# Editing a minibinder against a halobacterial HNH nuclease domain-containing protein

The target is an HNH nuclease domain-containing protein from Halobacteria.

Target sequence: MYDDQCLLTEFTGSPFVTLSHVVPRAKDLQVAEHPDNVMVLNWLHHQAFDAGLFTFDGDHGLHVHPEFEPETEFFERTLTQRAGEPVQFPNSATVGEAFLDERNGTLDWW

Starting binder sequence: MSLEEKQGILRLELFSFFQKHGVDVSQVDPEEFKRNRDMAEKLWEIVEKNLTPEERERYERILNRLEALQ

Folding the sequences together gives this model.
């Protein structure tokens, strides 16, 4: 059970947060529902993660596409200003390194 | 980034103004937003009225970058 706390913002609960799959359901249905393959992100970061704008390394350090130049305080504050810093995952919903490795291999900038 | 990915990210930045200004983004379907110009215009009219001068400058830069990608 996840705590409904967004990883990148102070947002909690519906309607502001969603479950995001590290390895997409369309790619591997057996992996998709693994508890270590899901994380909680607000809707905007969920869409940005699926678009490949940012990811995490195995130590949960935040990585953002090197060519991204944010126009908004929201993405600047939550992504580019935090790039390289570890993100604190809740103990009950820590994403597995193997799932991150699989996802990150699909990014052309990784 | 591909052209389509750059456009998508810029549109997500536009959407962030909804969230900052208290609009319930769980009711916004990204694909419908792209297809339904009337819905997009109504939502942006609400946000635009509440933008600070700095926010309006950033909003207009996003629109200019989207236009330049066409």
């Amino acid at each position: 059970m996840y705590d409904d706390q967004c990883l990148l913002t102070e947002f909690t609960g519906s309607p502001f947060v969603t479950l995001s799959h590290v390895v997409p359901r369309a790619k591997d249905l057996q992996v998709a529902e693994h508890p270590d393959n899901v994380m909680v992100l607000n809707w905007l970061h969920h869409q940005a993660f699926d678009a490949g704008l940012f990811t995490f390394d195995g130590d949960h350090g935040l990585h953002v596409h090197p060519e991204f130049e944010p126009e908004t305080e929201f993405f600047e504050r939550t992504l580019t200003q935090r790039a390289g810093e570890p993100v604190q995952f809740p103990n009950s919903a820590t994403v597995g390194e193997a799932f991150l490795d699989e996802r990150n291999g699909t990014l052309d900038w990784w | 980034m591909s052209l389509e990915e750059k456009q998508g990210i810029l549109r997500l930045e536009l959407f962030s103004f909804f969230q900052k200004h208290g609009v319930d983004v769980s009711q916004v379907d990204p694909e419908e937003f792209k297809r339904n110009r009337d819905m997009a215009e109504k939502l942006w009219e609400i946000v635009e009225k509440n933008l600070t001068p700095e926010e309006r400058e950033r909003y207009e830069r996003i629109l200019n970058r989207l236009e330049a990608l066409q």

Every structure and outcome described here is computed rather than measured.

## Round 1

The edit is L12->Y, in the binder's first helix, where leucine rests against target Q47, A48 and F75. The prediction is a regression from the parent sequence. The variant has no reliable placement on the target, perhaps because a rigid ring with a hydroxyl cannot fit where leucine does.

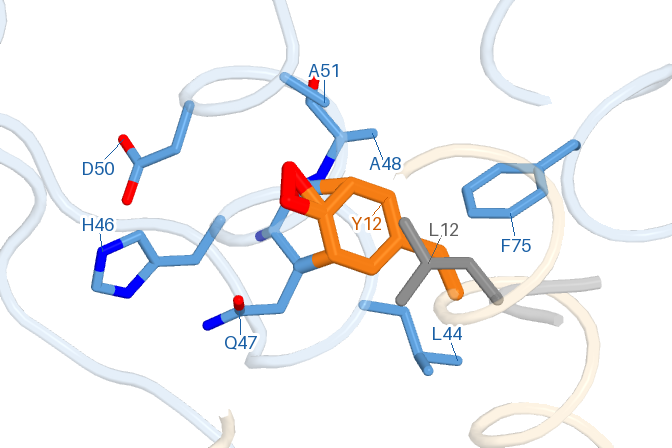
L12->Y near target Q47, A48 and F75, with the old side chain gray, the new one orange and target residues blue. The close-ups each come from a single predicted structure, whose polar contacts are dashed; some don't hold up in repeat predictions, and the text doesn't count them.

## Round 2

The edits are E5->I, E13->Q and R65->E. Binder E5 grazes target A51. Binder E13 lies against target F68, P70, E71, T72 and F75, hydrogen bonding to the E71 and T72 backbone and the T72 side chain. Binder R65, in the third helix, forms a salt bridge with target E71 and a hydrogen bond to the E69 backbone.

The variant is predicted to perform worse than the parent sequence, and its binding mode is uncertain. Glutamine may weaken the hydrogen bonds at position 13, and E65 may repel target E71.

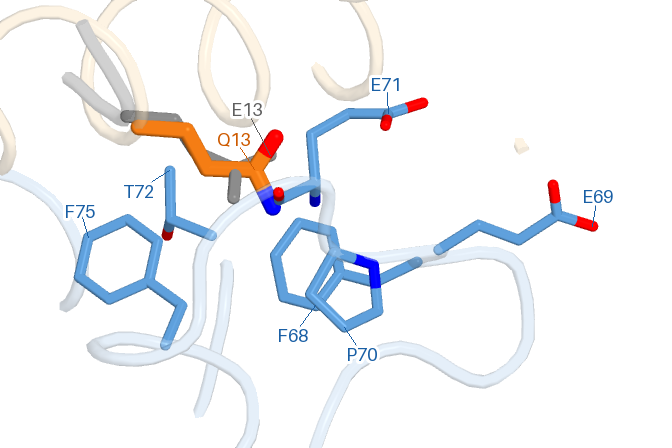
E13->Q overlaid on the earlier pose, near target F68, P70, E71, T72 and F75.

## Round 3

Here E5->M and E13->K accompany F17->H. Binder E5 brushes target A51, E13 grips the E71–T72 loop, and F17 leans on T72. The predicted binding outlook is negative, with no dependable pose. Lysine cannot accept hydrogen bonds from backbone NH groups as glutamate can, though the other edits may also contribute.

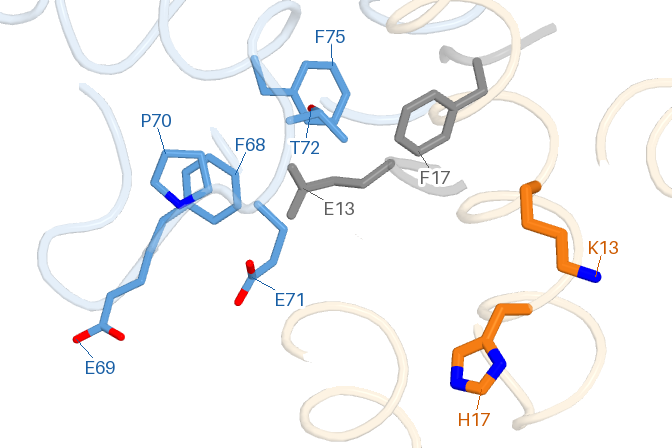
E13->K and F17->H overlaid on the earlier pose, near target F68, E71, T72 and F75.

## Round 4

The edits are L12->R, E13->D and K20->I. Binder L12 meets target Q47, A48 and F75, E13 holds the target loop, and K20 has no lasting contact. Per the model, the combination probably impairs recognition, and no clear complex emerges. Arginine puts charge into a largely nonpolar site, while aspartate may be too short to reach the loop.

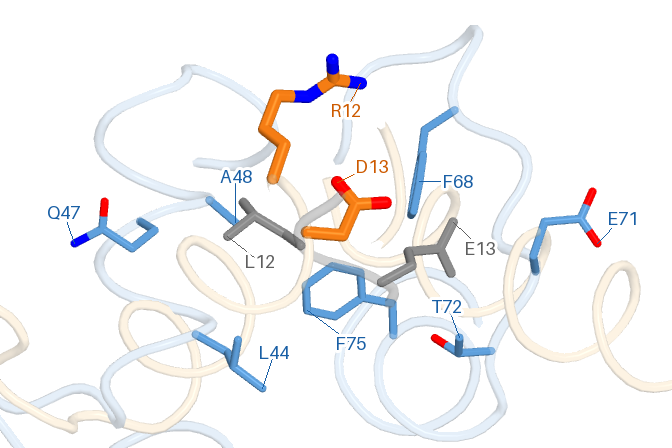
E13->D and L12->R overlaid on the earlier pose, near target Q47, A48, E71, T72 and F75.

## Round 5

This round combines E13->P, D24->S and R58->L. Binder E13 bonds to target E71 and T72, D24 skims P15, and R58 lightly touches E71 and E73. Binding is predicted to be impaired, and the placement is unresolved. Proline removes the carboxylate and tends to disrupt helices, making it the likeliest of the three causes. The starting design remains the parent sequence.

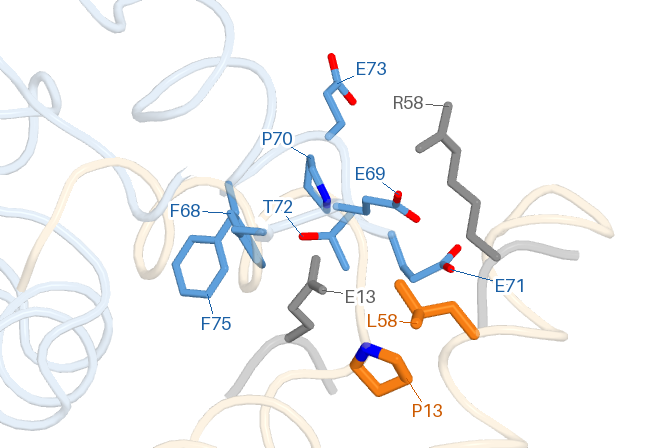
E13->P and R58->L overlaid on the earlier pose, near target E71, T72 and E73.

## Round 6

The edit is S26->T, in the loop after the binder's first helix, where serine touches target P15. Predicted engagement of the target intensifies greatly, and the edit is carried forward.

T26 contacts target W43 instead, and the backbone of binder M1 gains a hydrogen bond to target E67. Threonine's extra methyl group plausibly suits the tryptophan ring and may steady the loop.

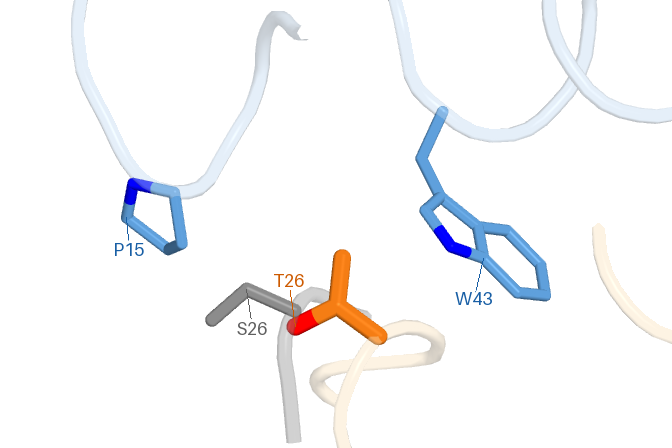
S26->T beside target P15 and W43.

## Round 7

The edits are L12->R, F17->E and Q19->L, all in the binder's first helix. L12 contacts target Q47, A48 and F75, F17 contacts T72, and Q19 contacts F11 and L44. The model gives a large regression from the parent sequence and cannot settle on a pose. Arginine at position 12 is again suspect, and E17 adds negative charge near an acidic target loop.

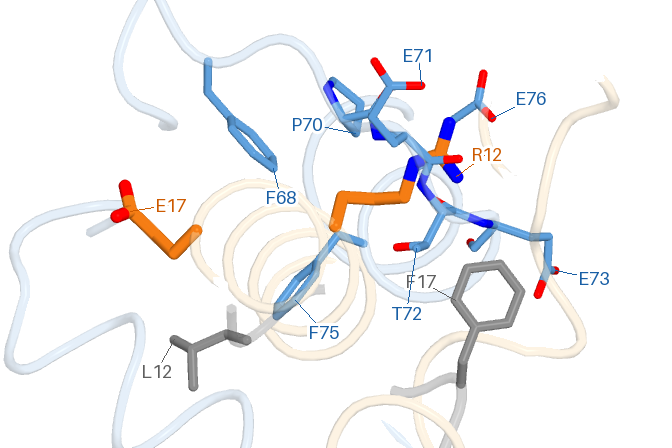
L12->R and F17->E overlaid on the earlier pose, near target E71, T72, E73 and F75.

## Round 8

Here the edits are S16->K, Q19->F and V25->A. Binder S16 sits against target F74, Q19 against F11 and L44, and V25 against W43 and L44. The variant is predicted to perform far worse than the parent sequence, without a trustworthy docking. Two larger side chains may crowd the interface while alanine gives up nonpolar contact, but these effects cannot be separated.

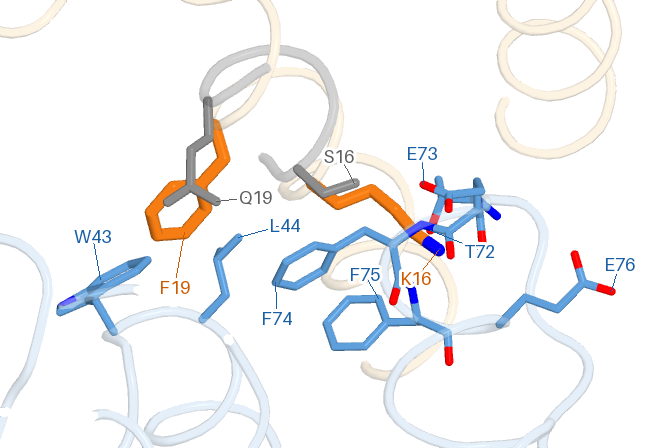
Q19->F and S16->K overlaid on the earlier pose, near target W43, L44, F74 and F75.

## Round 9

The edits are G8->R, Q19->V and L43->V. Binder Q19 touches target F11 and L44, whereas G8 and the second helix's L43 make no regular contact. The predicted binding outlook is positive, and all three edits enter the parent sequence.

R8 reaches target A51, V19 adds F16 to its partners, and V43 stays off the interface. Binder I9 gains target A48 and T26 gains F16, while V25 loses L44. Compact valine plausibly suits this hydrophobic patch, and replacing glycine may stabilize the helix, but no edit is isolated.

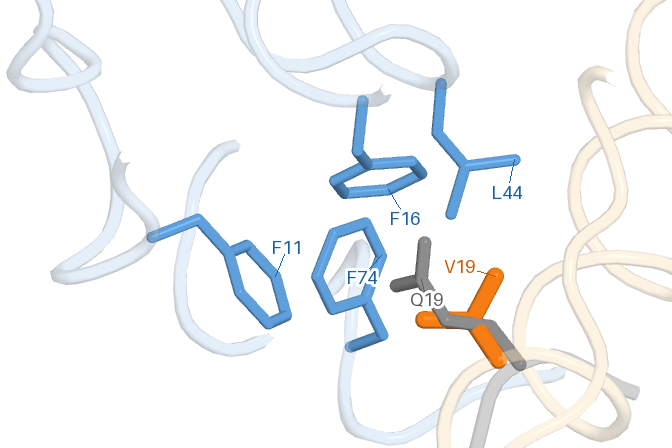
Q19->V among target F11, F16, L44 and F74.

## Round 10

This round combines E5->R, F17->L and E31->L. Binder E5 grazes target A51, F17 rests on T72, and E31 has no persistent partner. Per the model, the set probably enhances recognition, and all three edits are kept.

R5 hydrogen bonds to the target A51 backbone, lies against G52 and H65, and forms a salt bridge with D108. L17 retains the T72 contact, and L31 stays away from the target. Reversing the charge near D108 looks favorable, but new contacts alone do not establish which edit matters.

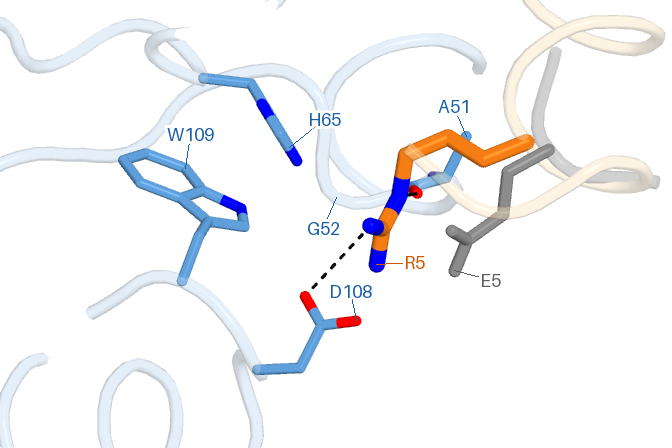
E5->R near target A51, G52, H65 and D108.

## Round 11

The edit is V25->P, in the binder loop, where valine touches target W43. Binding is predicted to be impaired. P25 contacts both F16 and W43, but binder T26 loses those same partners and I9 loses target A48. Proline's constrained backbone probably reshapes the loop at its neighbor's expense.

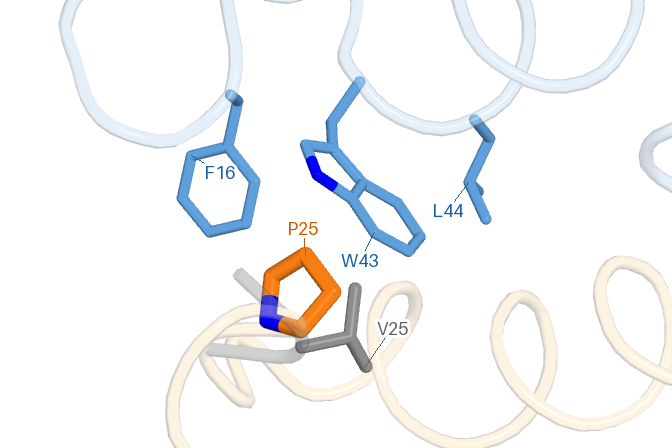
V25->P beside target F16, W43 and L44.

## Round 12

The edit R8->N replaces a first-helix arginine that lies against target A51. Predicted engagement persists about unchanged, and the parent sequence keeps R8. Asparagine makes no consistent target contact, which suggests that the A51 contact contributes little and does not explain the gain in round 9.

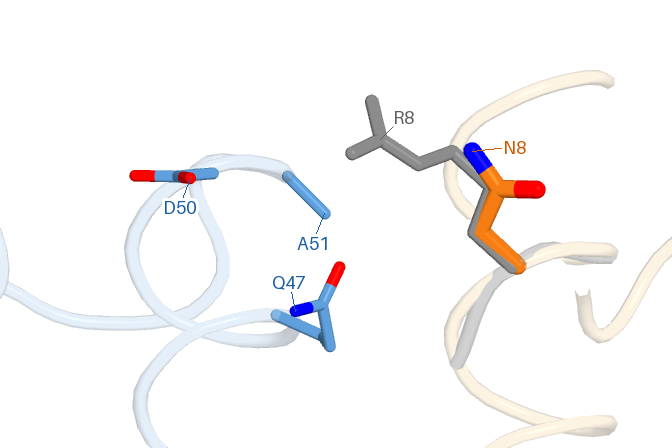
R8->N near target Q47, D50 and A51.

## Round 13

The edits are E13->V, T26->D and I62->V. Binder E13 holds the target's E71–T72 loop, T26 touches F16 and W43, and I62, in the third helix, touches E71. The prediction is a large regression, with no well-defined complex. Valine at position 13 cannot make side-chain hydrogen bonds, D26 puts charge beside aromatic rings, and V62 has less reach. Any of these could contribute.

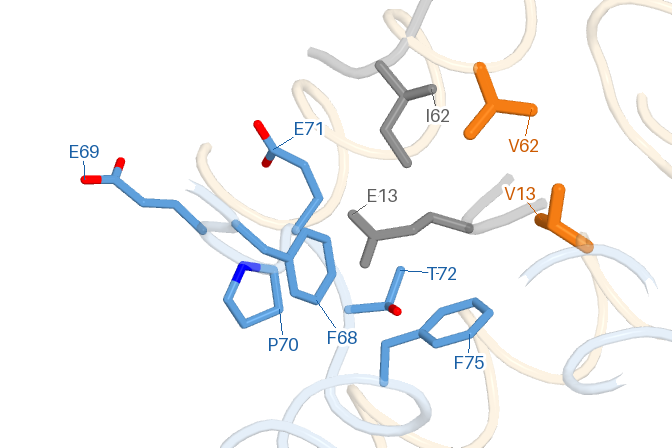
E13->V and I62->V overlaid on the earlier pose, near target F68, E71, T72 and F75.

## Round 14

Here L10->A, F15->Q and K20->R alter the binder's first helix. L10 brushes target E71, F15 lies against W43, and K20 has no stable contact. The variant is predicted to perform worse than the parent sequence.

Q15 still meets W43, while A10 and R20 have no regular partners. Binder S16 gains a hydrogen bond to target T72 and V25 regains L44, but T26 loses F16. Glutamine may be a poorer match for tryptophan, or alanine may loosen the binder's fold.

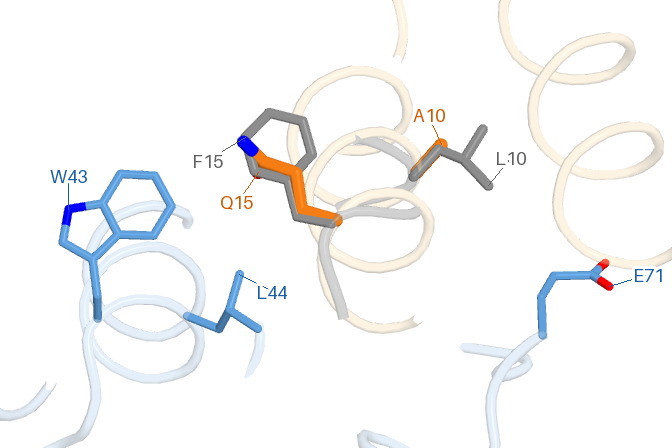
F15->Q and L10->A near target W43, L44 and E71.

## Round 15

The edits are E13->I, R58->Y and R61->K. Binder E13 bonds to the target loop, and R58 and R61 both form salt bridges with its E71 at this stage. The predicted binding outlook is strongly negative, and the pose is unreliable. Isoleucine cannot supply the glutamate's hydrogen bonds and tyrosine cannot form a salt bridge, so the loop probably loses support from two helices at once.

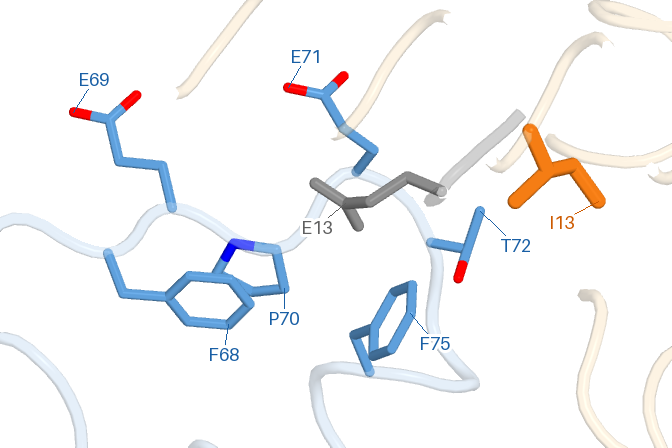
E13->I near target F68, P70, E71, T72 and F75.

## Round 16

The edit is R5->A. Binder R5 bonds to the target A51 backbone, touches G52 and H65, and pairs with D108. Per the model, the edit probably leaves recognition intact, and R5 stays in the parent sequence.

A5 only skims A51, and binder M1 loses its contacts with target E67 and F68. The arginine's many interactions therefore seem dispensable. The gain in round 10 may instead come from removing glutamate, or from L17 or L31.

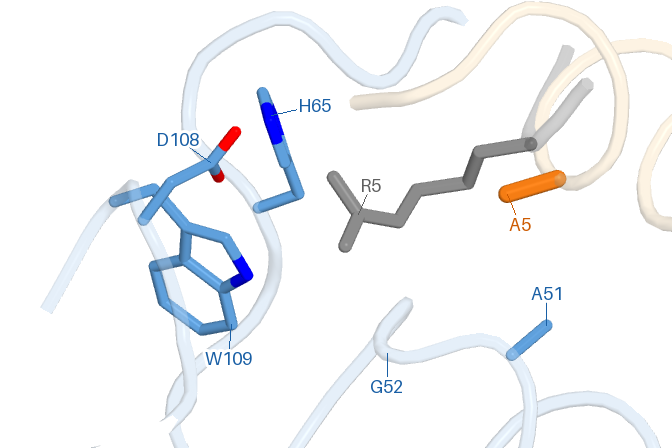
R5->A near target A51, G52, H65 and D108.

## Round 17

The edit is Q27->G, at a binder loop position with no sustained target contact. Binding is predicted to improve, and the edit is carried forward.

G27 itself only grazes target W43. Binder F15 gains target L44, T26 gains P15, and S16 hydrogen bonds to T72, while R8 loses A51 and L12 loses a contact with W43. The benefit is probably indirect: glycine permits backbone angles that may help the loop and helix settle onto the target.

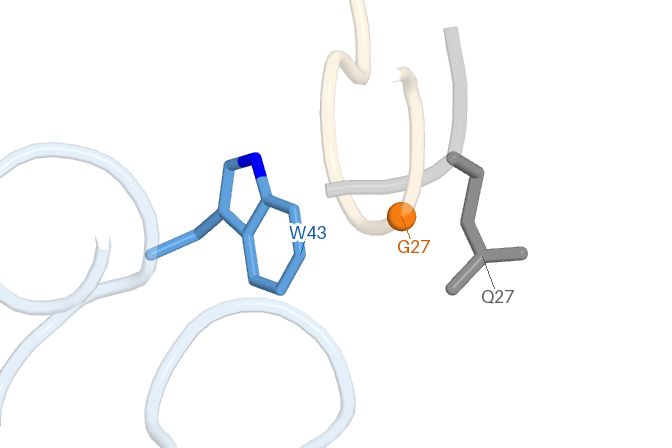
Q27->G beside target W43, with the old binder overlaid on the new pose.

## Round 18

The edit is I62->N, in the binder's third helix, where isoleucine lies against target E71. Predicted engagement wanes sharply, and the binder has no convincing placement. Isoleucine may support the nonpolar stem of E71 and help hold the binder's helices together, roles that polar asparagine would fill poorly.

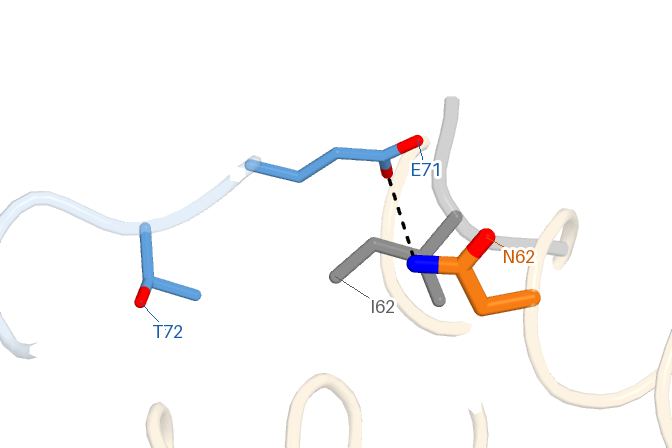
I62->N near target E71 and T72.

## The final design

The best design is the round 17 variant, which carries E5->R, G8->R, F17->L, Q19->V, S26->T, Q27->G, E31->L and L43->V. It is predicted to bind far better than the starting design, with a confidently modelled interface.

Final binder sequence: MSLERKQRILRLELFSLFVKHGVDVTGVDPLEFKRNRDMAEKVWEIVEKNLTPEERERYERILNRLEALQ

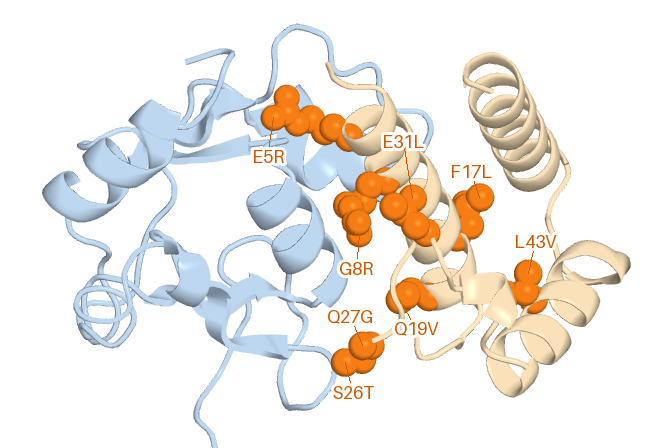
The final complex, with the target pale blue, the binder pale orange and side chains that differ from the start as orange spheres.

## What this target wants from a binder

The predictions favor a firm hold on the target's E71–T72 loop. Binder E13 supplies hydrogen bonds, R61 and R65 supply positive charge, and I62 supplies nonpolar support. Every variant lacking E13 fares worse, although each also carries other edits. The evidence against asparagine at position 62 is direct.

Along the first helix, the predictions favor moderately sized hydrophobic side chains: I9 against target A48, L53 and F68, L12 against Q47, A48 and F75, L17 against T72, and V19 against F16. Binder F15 covers target L44, and small, polar S16 bonds to T72 beside F74. Tyrosine at position 12 is disfavored on its own, while arginine there, lysine at 16 and phenylalanine at 19 appear only in poorer combinations.

Near target P15, F16 and W43, the predictions favor a binder loop with valine rather than proline at 25, threonine at 26 and glycine at 27. Binder positions 5 and 8 are more forgiving, since each can lose its arginine with little predicted effect.